Editing a nanobody against TsaE

The nanobody covers a patch of helices and adjoining loops on TsaE, a tRNA threonylcarbamoyladenosine biosynthesis protein from Chitinophagales. This surface combines an acidic helix face, a nonpolar stretch and a cluster of basic side chains.

Target sequence: MTKNFSLSSLERLPDLASEIFLFCPNKKIFALSGEMGSGKTTLIGALCRMLGVKDRVTSPTFPIVNEYYATGRISHIDLYRLNSISEVLNIGIEEYLAGNEYCFIEWPQLIKILLPSDTVFIKIECDKEKRKITITSS

Starting nanobody, a VHH of 118 residues: QVQLQESGGGLVQPGGSLRLSCAASGSISSDNVVGWYRQVPGKERELVATIASNGAAFFADSARGRFTISRGNAKNTVYLQMNNLKPEDTAVYYCWSGNVRDWDADTWGQGTQVTVSS

A model of the two together, with the target as the first chain:
């Protein structure tokens, strides 16, 4: 199933986040793609706020994984700096994917074959300040 | 700067209901998530529910199915309807507002006591 959102800017992010959760009930694994600066981390922050995260959500580009706690553990993974599936397996990504816990993955292209069948894919396309956001859920 | 004020707490018997109100002193931005946390003495505050400006909500497991969260017609008010209350729901309930762009602008109310006891 696919749902599209068009934004003139990154406004009303909590509303967008809530609509994503409504479209994807009971989904825990979210894979976000989009070019650098497209708003992936910003959207993940809004999703985390809806889950009750109080701590600042920042890009985990260097530590690879950030963890937040609200209604349980929430994992935020950025694969930008990794170059092979072998490197991703070495960080133990399978444990994050196997849990019944929220997991948000930026730059998921290397691991598409590893992602569970119920993974939600979010694509952010930019045209200046406008955003087209495509949600694909099984 | 928006201020939050809770009301509606009190003493109720098990199985009873309460409706908490969170009134904001001004407009709450559509970039804010509003929600309810609760705290039992000696423990960390825990999430109960959140709501976006479009009325869509998220619930912690302890609240799902028994509680609902809504925005009021009078704007700047958020309600938590608590049904089938249990002794373990006894806590101070805090209204919270978090901005998705300014993580330093979080606002908390002063809290309202809910006591569930026979």
């Amino acid at each position: 199933m696919t749902k599209n959102f068009s934004l003139s800017s990154l406004e009303r992010l909590p509303d967008l986040a809530s609509e994503i959760f409504l479209f994807c009930p009971n989904k825990k694994i979210f894979a976000l793609s989009g070019e650098m600066g497209s708003g992936k981390t910003t959207l993940i922050g809004a999703l985390c706020r809806m889950l009750g995260v109080k701590d600042r959500v920042t890009s985990p580009t260097f530590p690879i994984v950030n963890e937040y706690y609200a209604t349980g553990r929430i994992s935020h993974i950025d694969l930008y700096r990794l170059n092979s599936i072998s490197e991703v397996l070495n960080i133990g990504i399978e444990e994050y994917l196997a849990g019944n816990e929220y997991c948000f993955i930026e730059w998921p292209q290397l691991i598409k074959i590893l992602l569970p069948s119920d993974t939600v894919f979010i694509k952010i396309e930019c045209d200046k300040e406008k955003r087209k956001i495509t949600i694909t859920s099984s | 700067q928006v201020q939050l004020q809770e009301s509606g707490g009190g003493l109720v018997q098990p199985g009873g209901s309460l409706r908490l109100s969170c009134a904001a002193s001004g407009s709450i931005s559509s970039d804010n998530v509003v929600g309810w946390y609760r705290q039992v003495p000696g423990k960390e505050r825990e999430l109960v529910a959140t709501i976006a400006s479009n009325g869509a909500a998220f619930f912690a497991d302890s609240a799902r199915g028994r509680f609902t969260i809504s925005r009021g017609n009078a704007k700047n008010t958020v309600y938590l309807q608590m049904n089938n209350l249990k002794p373990e729901d006894t806590a101070v309930y805090y209204c919270w507002s978090g901005n998705v762009r300014d993580w330093d602008a979080d606002t908390w109310g002063q809290g309202t006591q809910v006591t569930v006891s026979s």

Every structure and every effect on binding described here is computed rather than measured. Residues are numbered sequentially along each chain, without an antibody numbering scheme.

At the start, the binder's CDR1 lies by target R12 and P14, its CDR2 by target D15 and M50, and its CDR3 across target L10, R49 and R56. All edits are in the binder, and each variant is built from and compared with the incumbent, the best design so far.

1. What happens with F58T in CDR2 and R101H in CDR3? The pair is predicted to be helpful, and this variant becomes the incumbent. Binder F58 lay against target L51 and T71, whereas the smaller threonine touches target M50, and binder L47 picks up the T71 contact. Histidine keeps both the arginine's packing against target L10 and its hydrogen bond to that residue's backbone. These contacts do not explain the gain, and this comparison alone cannot assign it to either edit.

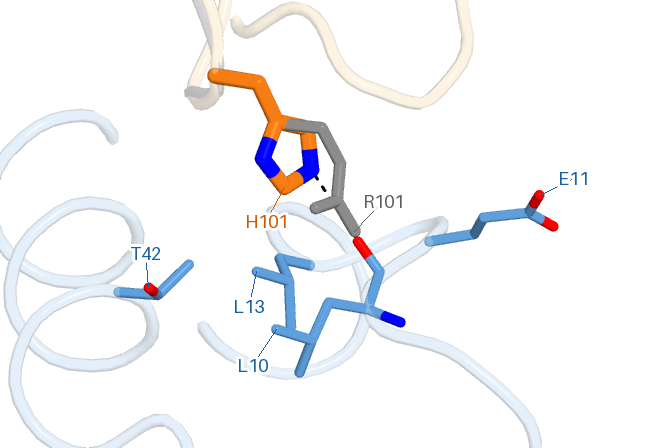
R101H is shown near target L10, E11, L13 and T42, with the old side chain gray, the new one orange and target residues blue. Only one of the repeated predictions is pictured each time, with dashes for its possible hydrogen bonds; the text follows the consensus of the predictions, so the two can differ.

2. How does S53P in CDR2 fare? Predicted affinity is lower, so serine stays. Binder S53 hydrogen-bonded to target D15 through both backbone and side chain. Proline has neither an amide hydrogen nor a hydroxyl, and rests against target M50 instead. The pose shifts, CDR1 loses contact with target R12 and P14, and binder D31 approaches the like-charged target D15. The missing hydrogen bonds probably set off this rearrangement.

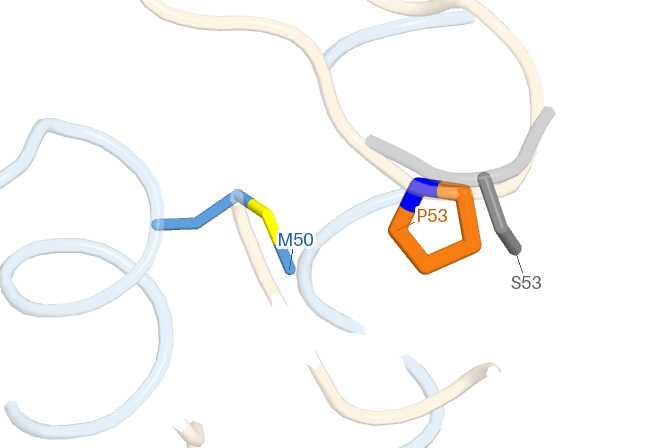
S53P is shown with target M50, the old binder laid onto the new pose.

3. What comes of V33I in CDR1 with D104E in CDR3? The variant is predicted to bind far more weakly and is dropped. Isoleucine keeps the valine's contacts with target P14, R49 and M50, but glutamate loses the aspartate's salt bridge to target R56. Binder S30 and D31 also let go of target R12, while new contacts form with target E11, L51 and K54. Either the lost bridge or a disturbed CDR1 could be responsible.

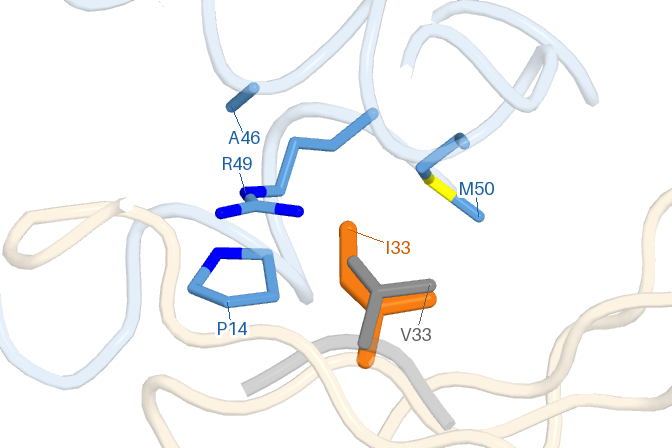
V33I is shown among target P14, A46, R49 and M50.

4. What if D104E is paired with D31R in CDR1? The predicted effect is negative, and the incumbent stands. Binder D31 hydrogen-bonded to the backbone of target R12, but arginine finds no lasting partner. The bridge to target R56 again disappears, as do binder S30's contact with target R12 and binder H101's bond to target L10. Glutamate may be too long for that bridge despite its matching charge, although neither edit is tested alone.

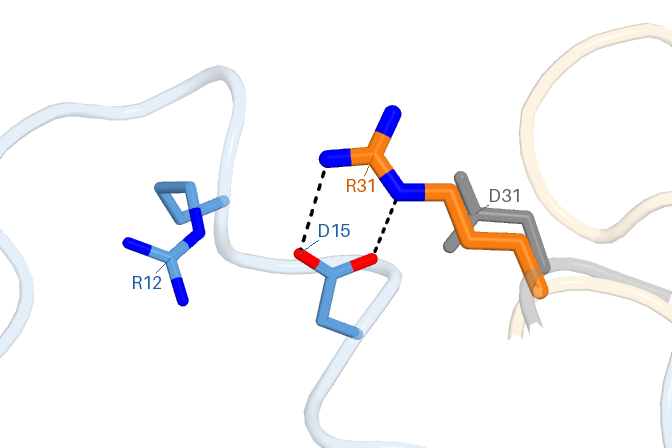
D31R is shown near target R12 and D15, the old binder laid onto the new pose.

5. What does T58F, a return to the starting CDR2 residue, do? Predicted affinity is higher, and the edit is carried forward. Threonine touched target M50, while the ring reaches target L51, probably covering this nonpolar stretch better. The new incumbent differs from the start only by R101H, so the first variant's gain can now be credited to histidine.

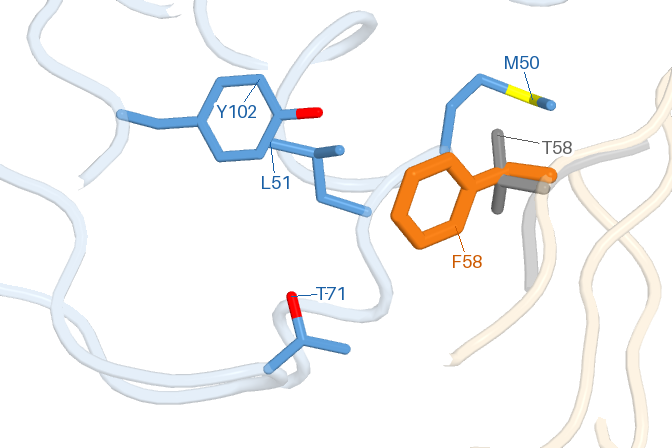
T58F is shown with target M50, L51, T71 and Y102.

6. How do A56F in CDR2 and W96H in CDR3 turn out? The variant is predicted to bind more tightly and takes over as incumbent. Alanine only grazed target S18, L22 and M50, whereas phenylalanine lies along the helix at target S18, E19 and L22. Binder N54 also gains a hydrogen bond to the backbone of target D15. Histidine gives up most of the tryptophan's contact with target R49. Better coverage of the helix is a plausible source of the gain, but the two edits are not separated.

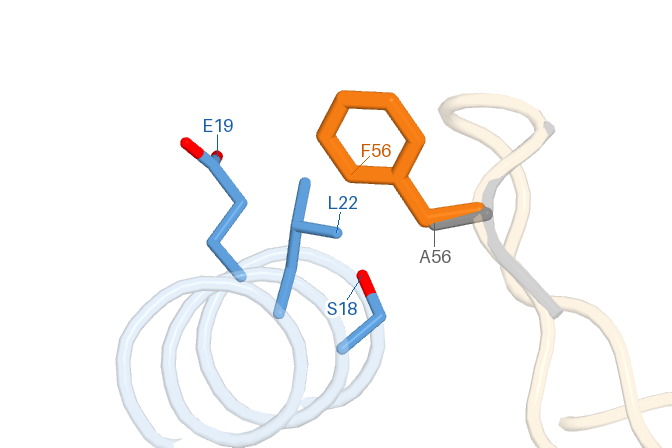
A56F is shown beside target S18, E19 and L22.

7. What follows from S30N in CDR1 and F56Y in CDR2? The pair is predicted to be harmless but brings no clear gain, so neither is kept. Asparagine leans on target R12 as serine did, and tyrosine covers the same target S18, E19 and L22 as phenylalanine. The shared ring seems to do the packing, with little role for the added hydroxyl.

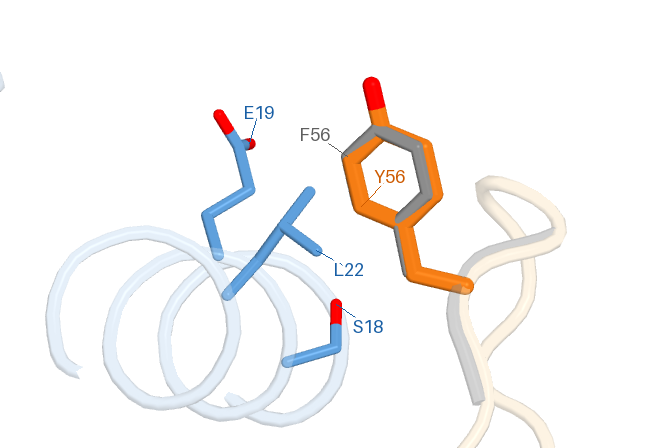
F56Y is shown beside target S18, E19 and L22.

8. What is the effect of I51D in CDR2? By the model, the variant is less likely to bind, and isoleucine remains. Both residues merely brush target M50, so direct contact explains little. Nearby, binder F56 trades target E19 for F21, and binder F58 loses a contact that it makes with target M50 in the incumbent. Isoleucine may support the loop from within, a job that suits a charged side chain poorly.

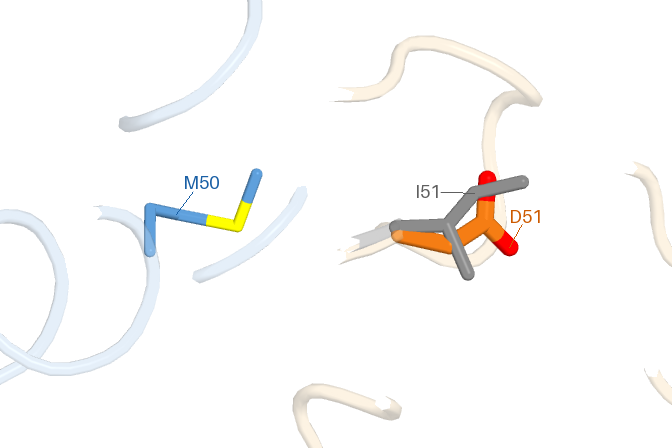
I51D is shown with target M50.

9. How does the binder respond to D102S in CDR3? Predicted affinity is about the same, and the incumbent is retained. Aspartate and serine each make only glancing contact with target R49, and binder W103 adds a contact with target V53. The charge at this position appears dispensable, even so close to a basic patch.

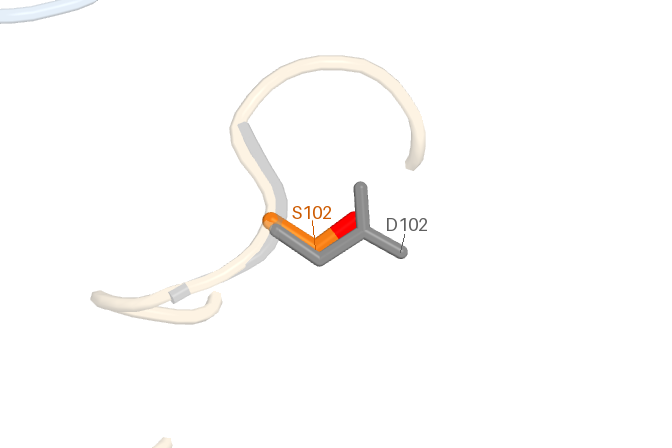
D102S is shown with no target residue close enough to be drawn.

10. What about W103D in CDR3? It is predicted to be very harmful and is discarded. Tryptophan spread across target G45, R49, K54, D55, R56 and V57. Aspartate reaches only target R56, with which it forms a salt bridge, and CDR2 loses some contact with target D15 and M50. One new charge pair apparently cannot replace the broad surface that the indole ring covers.

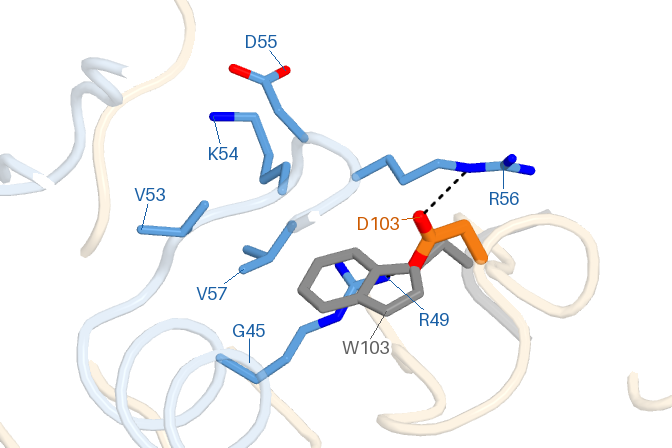
W103D is shown with target G45, R49 and the stretch from V53 to V57.

11. Where do G98D and D106Y, both in CDR3, lead? By the model, this variant is far less likely to bind, and it is set aside. Binder G98 sat at the fringe of target R49, and binder D106 formed a salt bridge with that arginine. The variant cannot be placed reliably on the target, so its contacts are unknown. Tyrosine cannot make the bridge, and replacing glycine may crowd or strain the loop, but either explanation is conjecture.

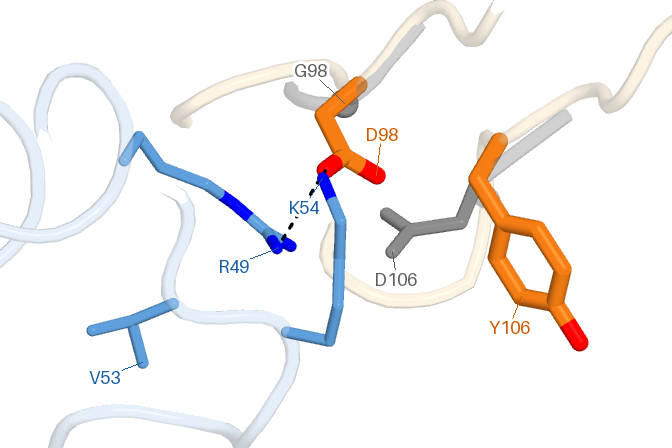
G98D and D106Y are shown with target R49, V53 and K54.

12. What results from N54S in CDR2 with D104G in CDR3? The predicted effect is strongly negative, and neither edit is adopted. Serine still bonds to and rests against target D15, but lacks the asparagine's hydrogen bonds to target S18 and the D15 backbone. Glycine gives up the salt bridge to target R56 and may also loosen CDR3. With polar contacts lost in both loops, this variant alone cannot apportion the cost.

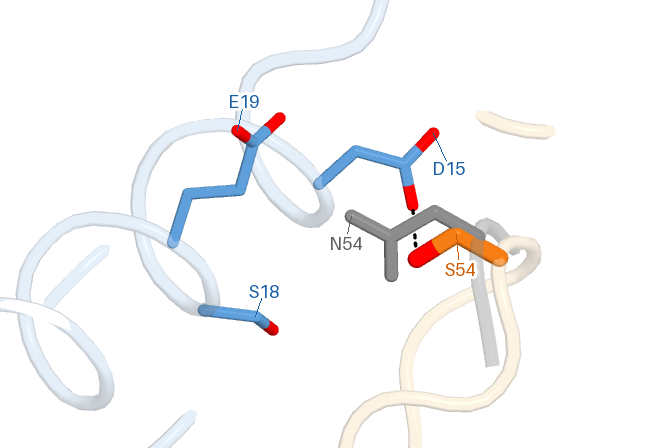
N54S, from the paired edits, is shown with target D15, S18 and E19.

13. What does N54S do alone? Predicted affinity is lower, so asparagine stays. Of the asparagine's contacts with target D15 and S18, serine keeps only the bond from its own backbone to D15. Binder S53 loses its backbone bond to target D15, and the packing of binder F56 and F58 changes. Serine is probably too short to span the same partners. The drop is smaller than in the previous variant, suggesting that D104G carries a cost of its own.

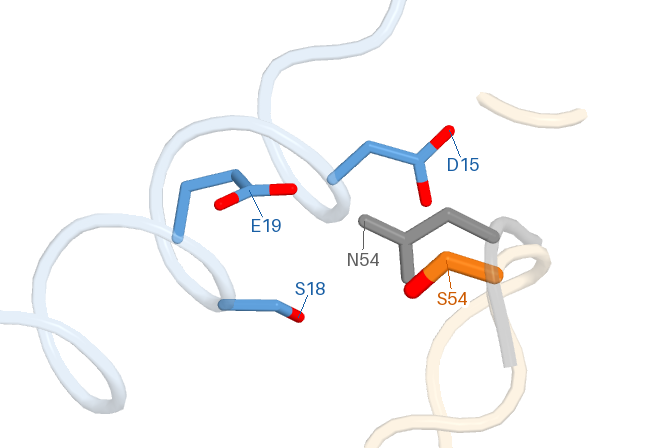
N54S, as a single edit, is shown with target D15, S18 and E19.

14. How does N54V compare with the incumbent? It is predicted to bind more weakly and is not kept. Valine retains the packing against target D15 and the bond made by the binder's backbone. Its nonpolar side chain cannot hydrogen-bond to target S18 or the D15 backbone, however. Serine loses those same bonds, which suggests that this position needs both the reach and the polarity of asparagine.

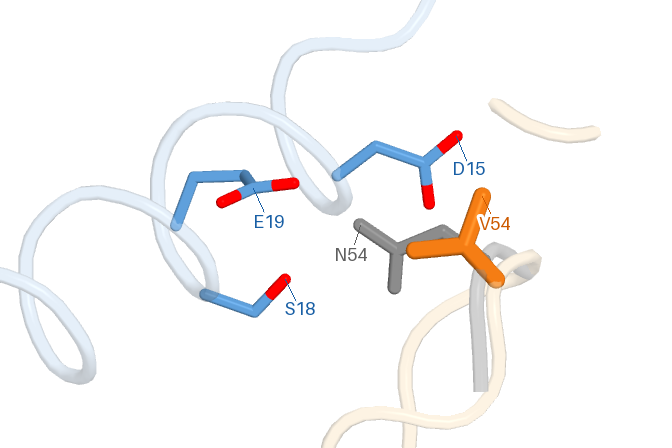
N54V is shown with target D15, S18 and E19.

15. What happens when CDR3 takes D102E and W103R? Predicted affinity is much lower, and the incumbent holds. Where aspartate hardly reached target R49, glutamate forms a salt bridge with it and also touches target R56. Arginine keeps none of the tryptophan's contacts, and CDR2 loses some contact with target D15, E19 and M50. A positive side chain probably suits this basic patch poorly. Given the result for W103D, losing the ring is the likeliest cause, though the edits come together.

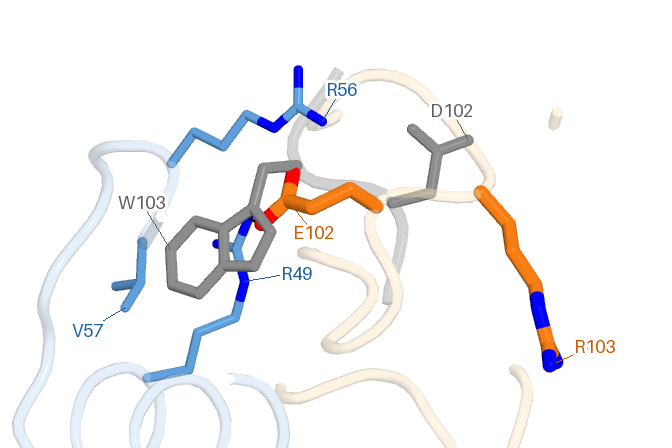
W103R and D102E are shown with target R49, R56 and V57, the old binder laid onto the new pose.

16. How do N54Y in CDR2 and D106E in CDR3 fare? Together they are predicted to be very harmful, and both are dropped. Tyrosine rests on target S18 without the asparagine's hydrogen bonds, while binder S53 loses a bond to target D15 and binder F56 leaves target E19. Glutamate scarcely meets target R49, with which aspartate formed a salt bridge. Either larger side chain may spoil the geometry of a polar contact, and their shares are unknown.

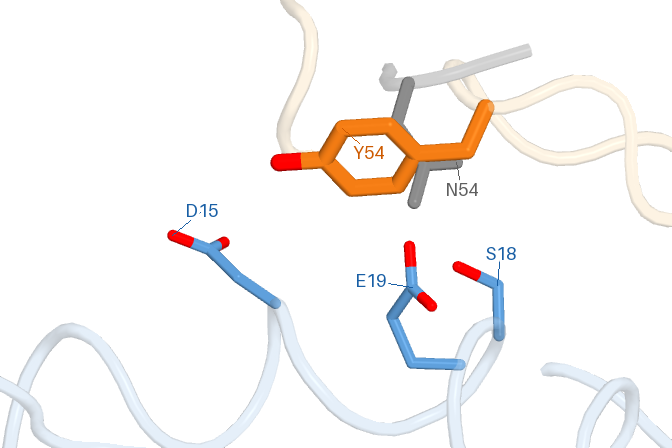
N54Y is shown with target D15, S18 and E19.

The best design overall is variant 6, which differs from the start by A56F, W96H and R101H. By the model, it is far more likely to bind than the starting nanobody, and its interface is predicted with confidence.

Final sequence: QVQLQESGGGLVQPGGSLRLSCAASGSISSDNVVGWYRQVPGKERELVATIASNGFAFFADSARGRFTISRGNAKNTVYLQMNNLKPEDTAVYYCHSGNVHDWDADTWGQGTQVTVSS

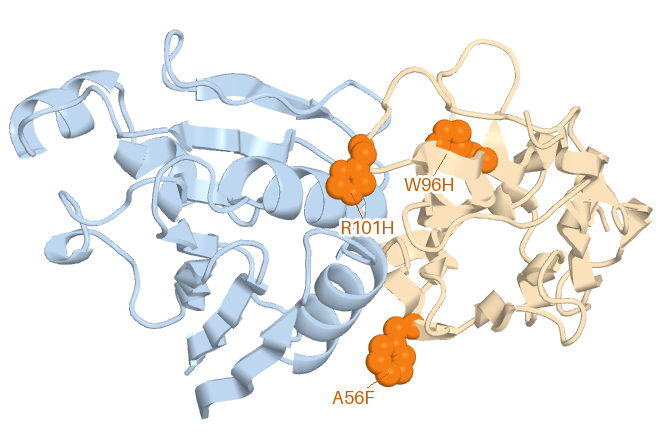
The whole final complex is shown with the target pale blue, the binder pale orange and the side chains that differ from the start as orange spheres.

Against this target, the predictions favor aromatic packing supported by closely fitted polar contacts. In CDR3, they favor tryptophan at binder position 103, covering target G45, R49 and K54 to V57, and histidine over arginine at 101, beside target L10. Aspartates at binder positions 104 and 106 bridge to target R56 and R49, respectively. Glutamate keeps neither bridge, although that evidence comes from paired edits.

In CDR2, the predictions favor serine at 53 against target D15, asparagine at 54 spanning target D15 and S18, and phenylalanine at 58 against target M50, L51 and Y102. Phenylalanine or tyrosine at binder position 56 covers target S18, E19 and L22, with the benefit seen only alongside W96H. Binder positions 30 and 102 appear to tolerate small polar substitutions. The changes to avoid are a charged residue in place of binder W103, aspartate at 51, proline at 53, replacement of binder N54, and loss or lengthening of the bridging aspartates.